# Tuning a nanobody against a hemerythrin-like protein

The target, a bacterial hemerythrin-like domain-containing protein: MDVLQLLKAEFRERKSELSALEKPETSDAAKKKILGALNAHLAWESEYLLPELSHIASRGDVLFDKYQQSLSELNTMSRKKGQDDLDLLKAFNSHTFIVEEKILPYMRQKIPTIDREELYHVFADAKQELIATRSASFASH

The starting nanobody: DVQLQASGGGSVQAGGSLRLSCVASQNLSDFLLLGWYRQVPGSQRERVALIYLTIAILAGSVEGRFTISRDNAKNSIYLQMNNLKPEDSAVYYCRARGSGAYWGQGTQVTVSS

Backbone model:
Amino acid sequence: MDVLQLLKAEFRERKSELSALEKPETSDAAKKKILGALNAHLAWESEYLLPELSHIASRGDVLFDKYQQSLSELNTMSRKKGQDDLDLLKAFNSHTFIVEEKILPYMRQKIPTIDREELYHVFADAKQELIATRSASFASH
Amino acid sequence: DVQLQASGGGSVQAGGSLRLSCVASQNLSDFLLLGWYRQVPGSQRERVALIYLTIAILAGSVEGRFTISRDNAKNSIYLQMNNLKPEDSAVYYCRARGSGAYWGQGTQVTVSS
Repeated sequence: MDVLQLLKAEFRERKSELSALEKPETSDAAKKKILGALNAHLAWESEYLLPELSHIASRGDVLFDKYQQSLSELNTMSRKKGQDDLDLLKAFNSHTFIVEEKILPYMRQKIPTIDREELYHVFADAKQELIATRSASFASH
Repeated sequence: DVQLQASGGGSVQAGGSLRLSCVASQNLSDFLLLGWYRQVPGSQRERVALIYLTIAILAGSVEGRFTISRDNAKNSIYLQMNNLKPEDSAVYYCRARGSGAYWGQGTQVTVSS
């Protein structure tokens, strides 16, 4: 079990779910669920993936800085009242491209297989906890 | 280069307890992942317990019996092993990972019926 496979599957699922925001027939209830799941996903990245990348990155690492900036932008957008759904989707797709095409290969190069196996368990457990907590909290507001 | 010194192994009767220690040559705050693994000859190393950031995760087979902890002042990681069973017999290894990854030397745990 490799954390890179977990990350790839998670980002694909988030991207697929967020694409429903393009559809005018998507109900308000469905949109709230989608945005709650996005919030949990962003918290998951911020609390677990970002610290991991910070530790394996060299000082002044342009790829790490780009990732951090993209994540920060998404966190700001996801909290903004009146945030346009299509702008959020576009930003998430751009962020996903950075992760899938740049970050995952970087992690494969820097993180030994045994550690990626352990990160799988950590990240999987944390994801389930954050999805349950964040989705329920976001949905009730 | 980081060195990890594991100790505390030994022989014990089933139901007994042991405490494994692993001393690091630098601050534990330099590591995101701190853990204990075990290996029986002919098998792959398996995770017993780890601390990642603030989260502790235990293998299902040892949950409720083992506890992982850290003491930053002593640069030490511990594995408290209670209610030991013969299937817990193995060589136990500590591991620490931050920007680099390091293994301790093994310490043998032998649990007899």

The site was mostly helical and drew on two stretches of the target, one around Tyr48, Glu52 and His55, the other around Asp115, Glu118 and Val122. The nanobody laid CDR2 over the hydrophobic side chains there, while its Arg47, Arg95 and Arg97 paired with the acidic ones. Numbering is sequential along each chain and follows no antibody scheme.

All structures and binding effects here were computed, and none was measured. Each mutant was made from, and compared with, the best design so far, called the template.

## 1. L53W

The CDR2 change L53W was predicted to be deleterious. Leu53 had rested against the target's Tyr48 and Pro51, whereas the mutant could not be placed reliably on the target. The indole may have been too bulky for that spot.

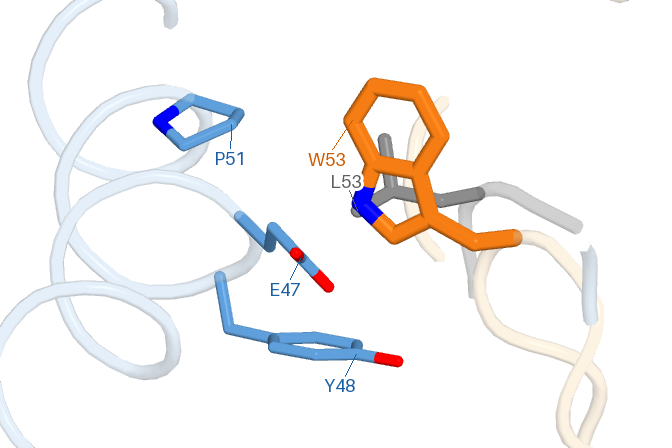
L53W beside target Glu47, Tyr48 and Pro51, with the old side chain in gray, the new one in orange and target residues in blue. The close-ups each come from a single predicted structure, whose polar contacts are dashed; only those that persist from model to model count as bonds in the text.

## 2. Y52G, I57R and G98Y

Computed binding went down with Y52G, I57R and G98Y together. Binder Tyr52 had contacted target Tyr48, Leu119, Val122 and Phe123 and hydrogen-bonded to Glu52. Ile57 had leaned on target Val122, and Gly98 had grazed target His55 and Ile56. No convincing complex emerged. Losing the tyrosine ring was a plausible cause, but the three changes could not be separated.

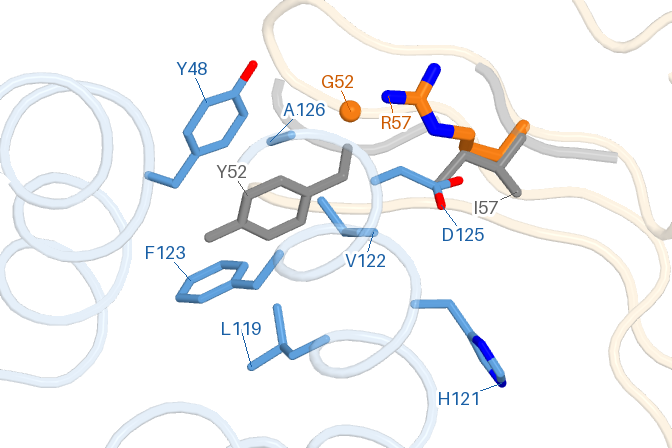
Y52G and I57R, laid onto the template's pose, near target Tyr48, Leu119, Val122 and Phe123.

## 3. L32Y

L32Y, in CDR1, sent computed binding sharply down. The leucine had sat against target Glu52 and His55, and tyrosine left the binding mode undefined, suggesting little tolerance for a large ring there.

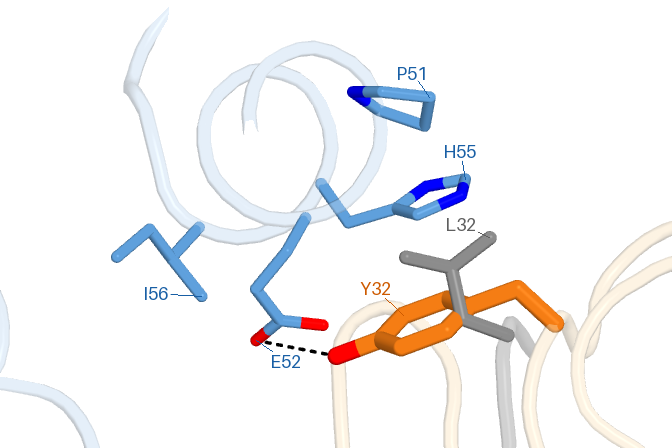
L32Y with target Pro51, Glu52, His55 and Ile56.

## 4. Y52K

The prediction for Y52K was deleterious. Lysine could in principle have paired with target Glu52, the tyrosine's hydrogen-bond partner, but no dependable pose was found. A charge was probably a poor substitute for a ring lying on target Leu119, Val122 and Phe123.

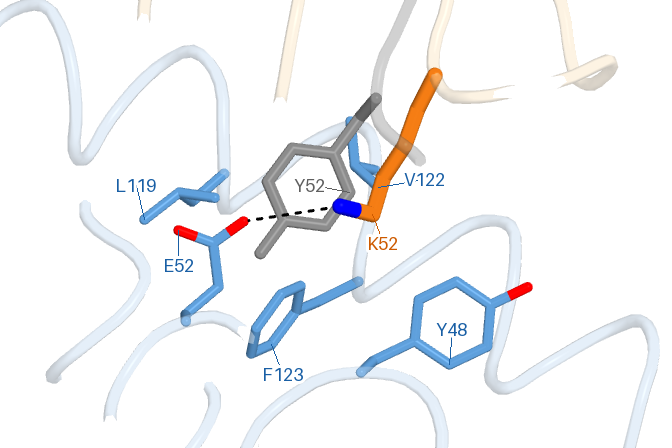
Y52K among target Tyr48, Glu52, Leu119, Val122 and Phe123.

## 5. I57L

With I57L, computed binding went up, and this mutant became the template. Leucine kept the isoleucine's contact with target Val122 and also reached Glu118. Moving the branch one carbon outward apparently gave this CDR2 side chain a better fit while keeping it hydrophobic.

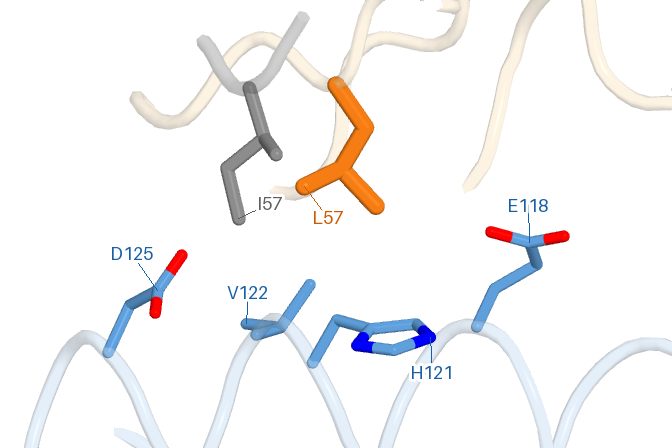
I57L near target Glu118, His121, Val122 and Asp125.

## 6. T54K, I55V and A56I

The CDR2 changes T54K, I55V and A56I were predicted to be beneficial, and all three entered the template. Where binder Ile55 had touched only target Tyr48, Val55 touched Val122 as well. Binder positions 54 and 56 made no lasting contact before or after. Nearby, Leu53 picked up contact with target Pro51, while Ser99 lost a backbone hydrogen bond to target His55. The loop may have settled more favorably, though no single change could take the credit.

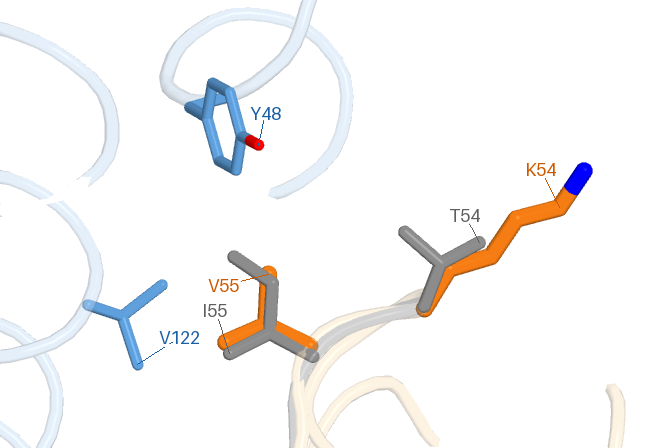
I55V and T54K with target Tyr48 and Val122.

## 7. R95H

R95H, in CDR3, lowered computed binding. The arginine's salt bridge to target Asp115 gave way to a hydrogen bond and packing against the same residue. Binder Ser99 regained its bond to target His55, and Val55 left target Tyr48. A short, mostly neutral histidine presumably could not make up for the charge pair.

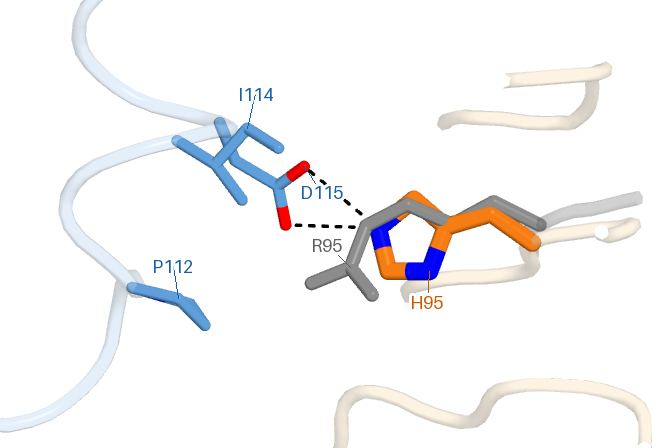
R95H beside target Pro112, Ile114 and Asp115.

## 8. L28I, L53A and K54R

Combining L28I, L53A and K54R was predicted to be deleterious. Alanine gave up Leu53's packing against target Tyr48 and Pro51 and only brushed Glu47, with which Arg54 formed a new salt bridge. Binder position 28 stayed out of steady contact. Among other shifts, framework Tyr37 and Arg47 lost packing on target Ile114 and Glu118, respectively. The lost packing may have outweighed the new contacts.

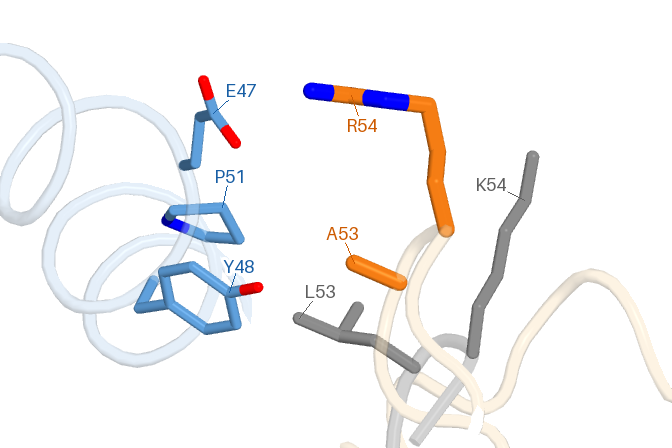
L53A and K54R near target Glu47, Tyr48 and Pro51.

## 9. L33D

The CDR1 change L33D was predicted to be neutral, so the template kept its leucine. Leu33 had lain against target Asp115, while aspartate found no stable partner, and binder Arg97 lost its bridge to Asp115. Packing was both lost and gained elsewhere, and gains such as binder Tyr52 on target Tyr48 perhaps evened the balance.

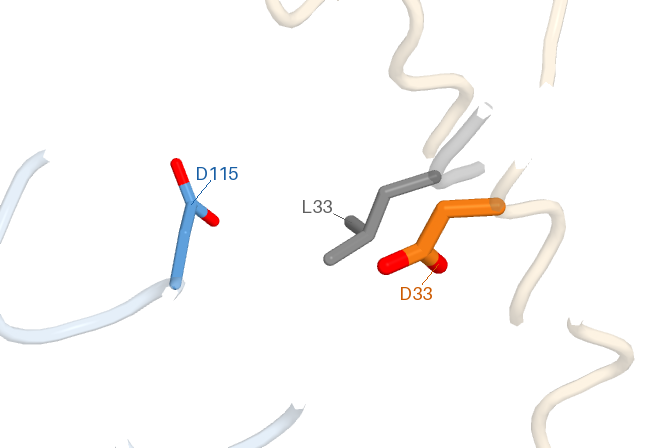
L33D next to target Asp115.

## 10. L53V, V55I and I56T

Computed binding fell for the mutant carrying L53V, V55I and I56T. Val53 held on to target Tyr48 but not Pro51, Ile55 kept the valine's partners, and binder position 56 still had none. Lys54 gained a salt bridge to target Glu47, while Leu33 left target Asp115. As with alanine, shortening residue 53 was a reasonable suspect, though neither shortening was tested alone.

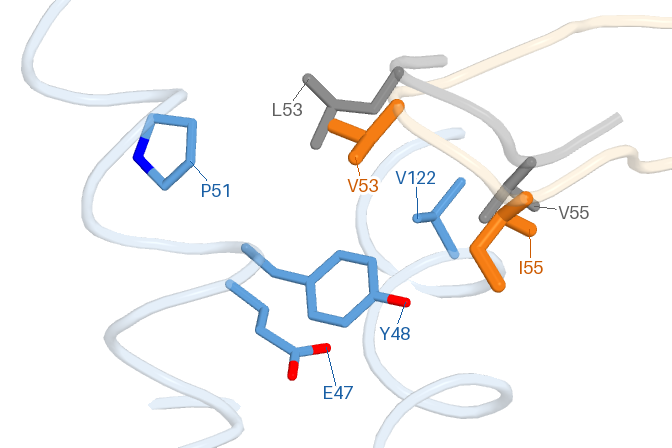
V55I and L53V with target Glu47, Tyr48, Pro51 and Val122.

## 11. L50I, L57H and R95W

L50I, L57H and R95W were together predicted to be strongly deleterious. Ile50 added target Val122 to its Glu118 contact, and His57 traded Val122 for target His121 and a hydrogen bond to Asp125. Trp95 lay against target Glu118, and the salt bridge to Asp115 was gone. Several new hydrogen bonds did not rescue the mutant. Given the R95H result, the missing arginine probably contributed.

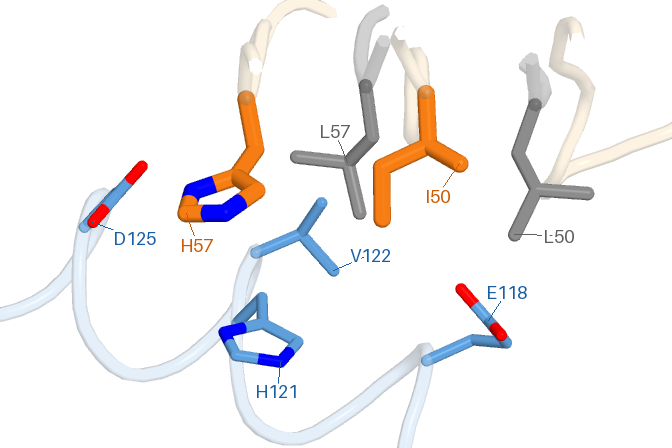
L57H and L50I near target Glu118, His121, Val122 and Asp125.

## 12. V55P

Computed binding dropped steeply with V55P. Valine had spanned target Tyr48 and Val122, but proline only skimmed Tyr48, and framework packing on target Ile114 and Glu118 was lost too. Proline restricts the backbone and has no amide hydrogen, so it may have distorted CDR2.

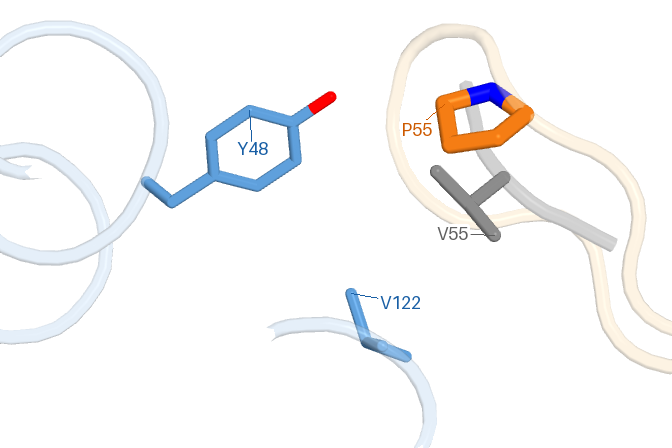
V55P beside target Tyr48 and Val122.

## 13. S99A

S99A left computed binding about where it was and was not carried forward. Serine and alanine alike made only glancing contact with target His55 and Ile56, so this CDR3 hydroxyl seemed to matter little.

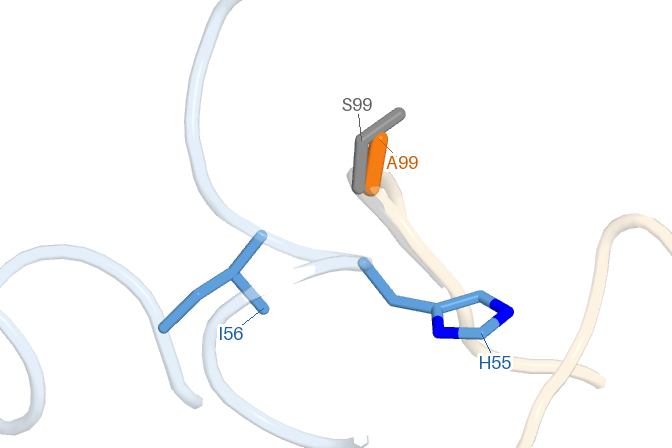
S99A near target His55 and Ile56.

## 14. L32F

L32F was predicted to be highly deleterious. Phenylalanine kept the leucine's contacts with target Glu52 and His55, and binder Lys54 even gained target Glu47 and Tyr48. The contacts did not explain the loss, but the outcome matched that of tyrosine at this position.

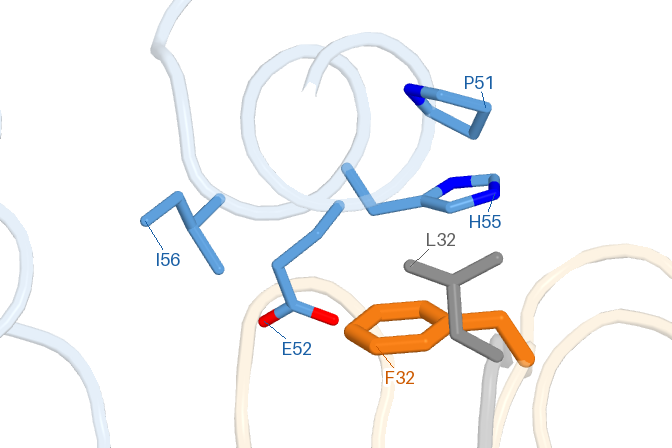
L32F with target Pro51, Glu52, His55 and Ile56.

## 15. Y52L

Y52L raised computed binding and was taken into the template. Leucine gave up the hydrogen bond to target Glu52 and the contact with Phe123, kept Leu119 and Val122, and added Glu118. Binder Leu53 left target Pro51 and now covered Tyr48, Leu119, Val122 and Phe123, while Val55 let go of Tyr48. Binder Ser29 and Ser99 gained backbone hydrogen bonds with target His55. The smaller residue seemingly let two leucines share the hydrophobic patch that the tyrosine had occupied.

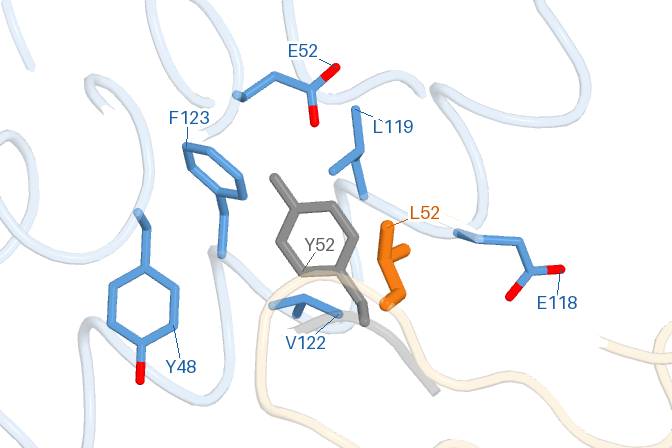
Y52L among target Tyr48, Glu52, Glu118, Leu119, Val122 and Phe123.

## 16. L50V, L53Y and S99W

The combination of L50V, L53Y and S99W was predicted to be severely deleterious. In the template, Leu50 had touched target Glu118, Leu53 had covered the hydrophobic patch, and Ser99 had bonded to the backbone of target His55. The mutant gave no trustworthy complex. An aromatic at position 53 recalled L53W, although the other changes may have shared the blame.

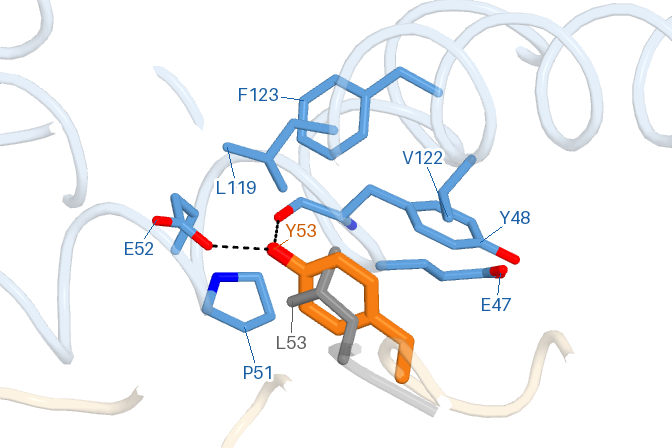
L53Y with target Tyr48, Pro51, Leu119, Val122 and Phe123.

## 17. R95I

With R95I, computed binding went far down. Isoleucine could not replace the salt bridge to target Asp115, and the nanobody no longer had a well-defined placement. This single change strengthened the case that position 95 needed a long, positive side chain.

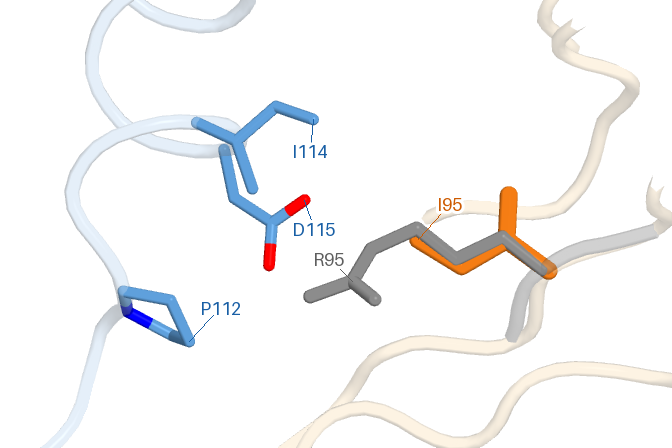
R95I, laid onto the template's pose, beside target Pro112, Ile114 and Asp115.

## 18. L52R

L52R brought a large fall in computed binding. Leucine had nestled against target Glu118, Leu119 and Val122. Arginine kept Val122, reached Tyr48, formed a salt bridge with target Glu52 and hydrogen-bonded to the target backbone at Glu47 and Tyr48. The nanobody shifted, however, and its Ser29, Leu33 and Tyr37 lost their contacts with target His55, Asp115 and Ile114. Satisfying the charge apparently came at the expense of the wider interface.

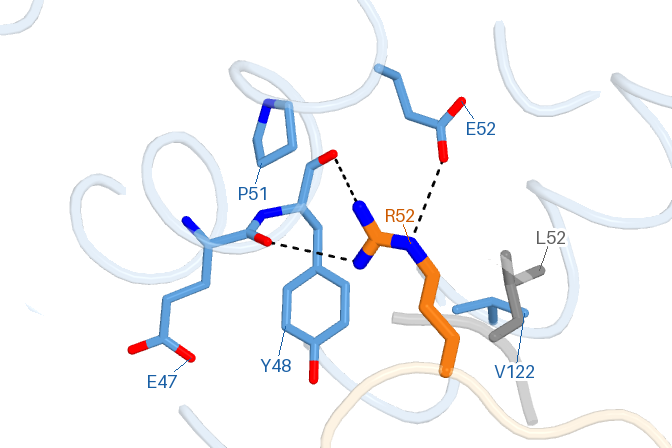
L52R, with the old binder laid onto the new pose, near target Glu47, Tyr48, Glu52 and Val122.

## The best design and what the target favors

The best design came from mutant 15. It carried Y52L, T54K, I55V, A56I and I57L, all in CDR2, and had a confidently modelled interface and far better predicted binding than the start.

Its sequence: DVQLQASGGGSVQAGGSLRLSCVASQNLSDFLLLGWYRQVPGSQRERVALILLKVILLAGSVEGRFTISRDNAKNSIYLQMNNLKPEDSAVYYCRARGSGAYWGQGTQVTVSS

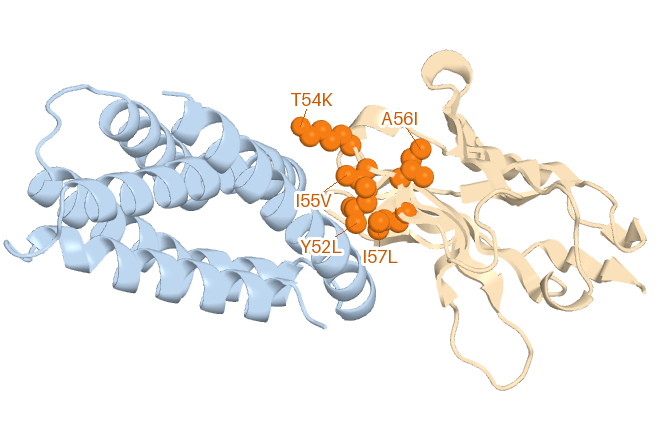
The whole final complex, with the target in pale blue, the binder in pale orange and side chains that differ from the start as orange spheres.

The predictions favored medium-sized aliphatic side chains over the target's Tyr48, Leu119, Val122 and Phe123, with leucine at binder positions 52, 53 and 57 and valine at 55. For the acidic part of the site they favored Arg95 against target Asp115, since every mutant that replaced it fared worse. Binder Arg97 paired with target Glu52 and Asp115, Arg47 paired with target Glu118, and Tyr37 and Trp103 covered target Ile114, though none of these four was varied. At binder position 32, leucine suited target Glu52 and His55 much better than either aromatic tried.

The predictions argued against rings at binder positions 32 and 53, positive charge at 52, proline at 55 and, less certainly, shorter side chains at 53. Extra salt bridges and hydrogen bonds often appeared in mutants with poorer computed binding, whereas the gains accompanied a refitting of hydrophobic contacts with the existing arginines left in place.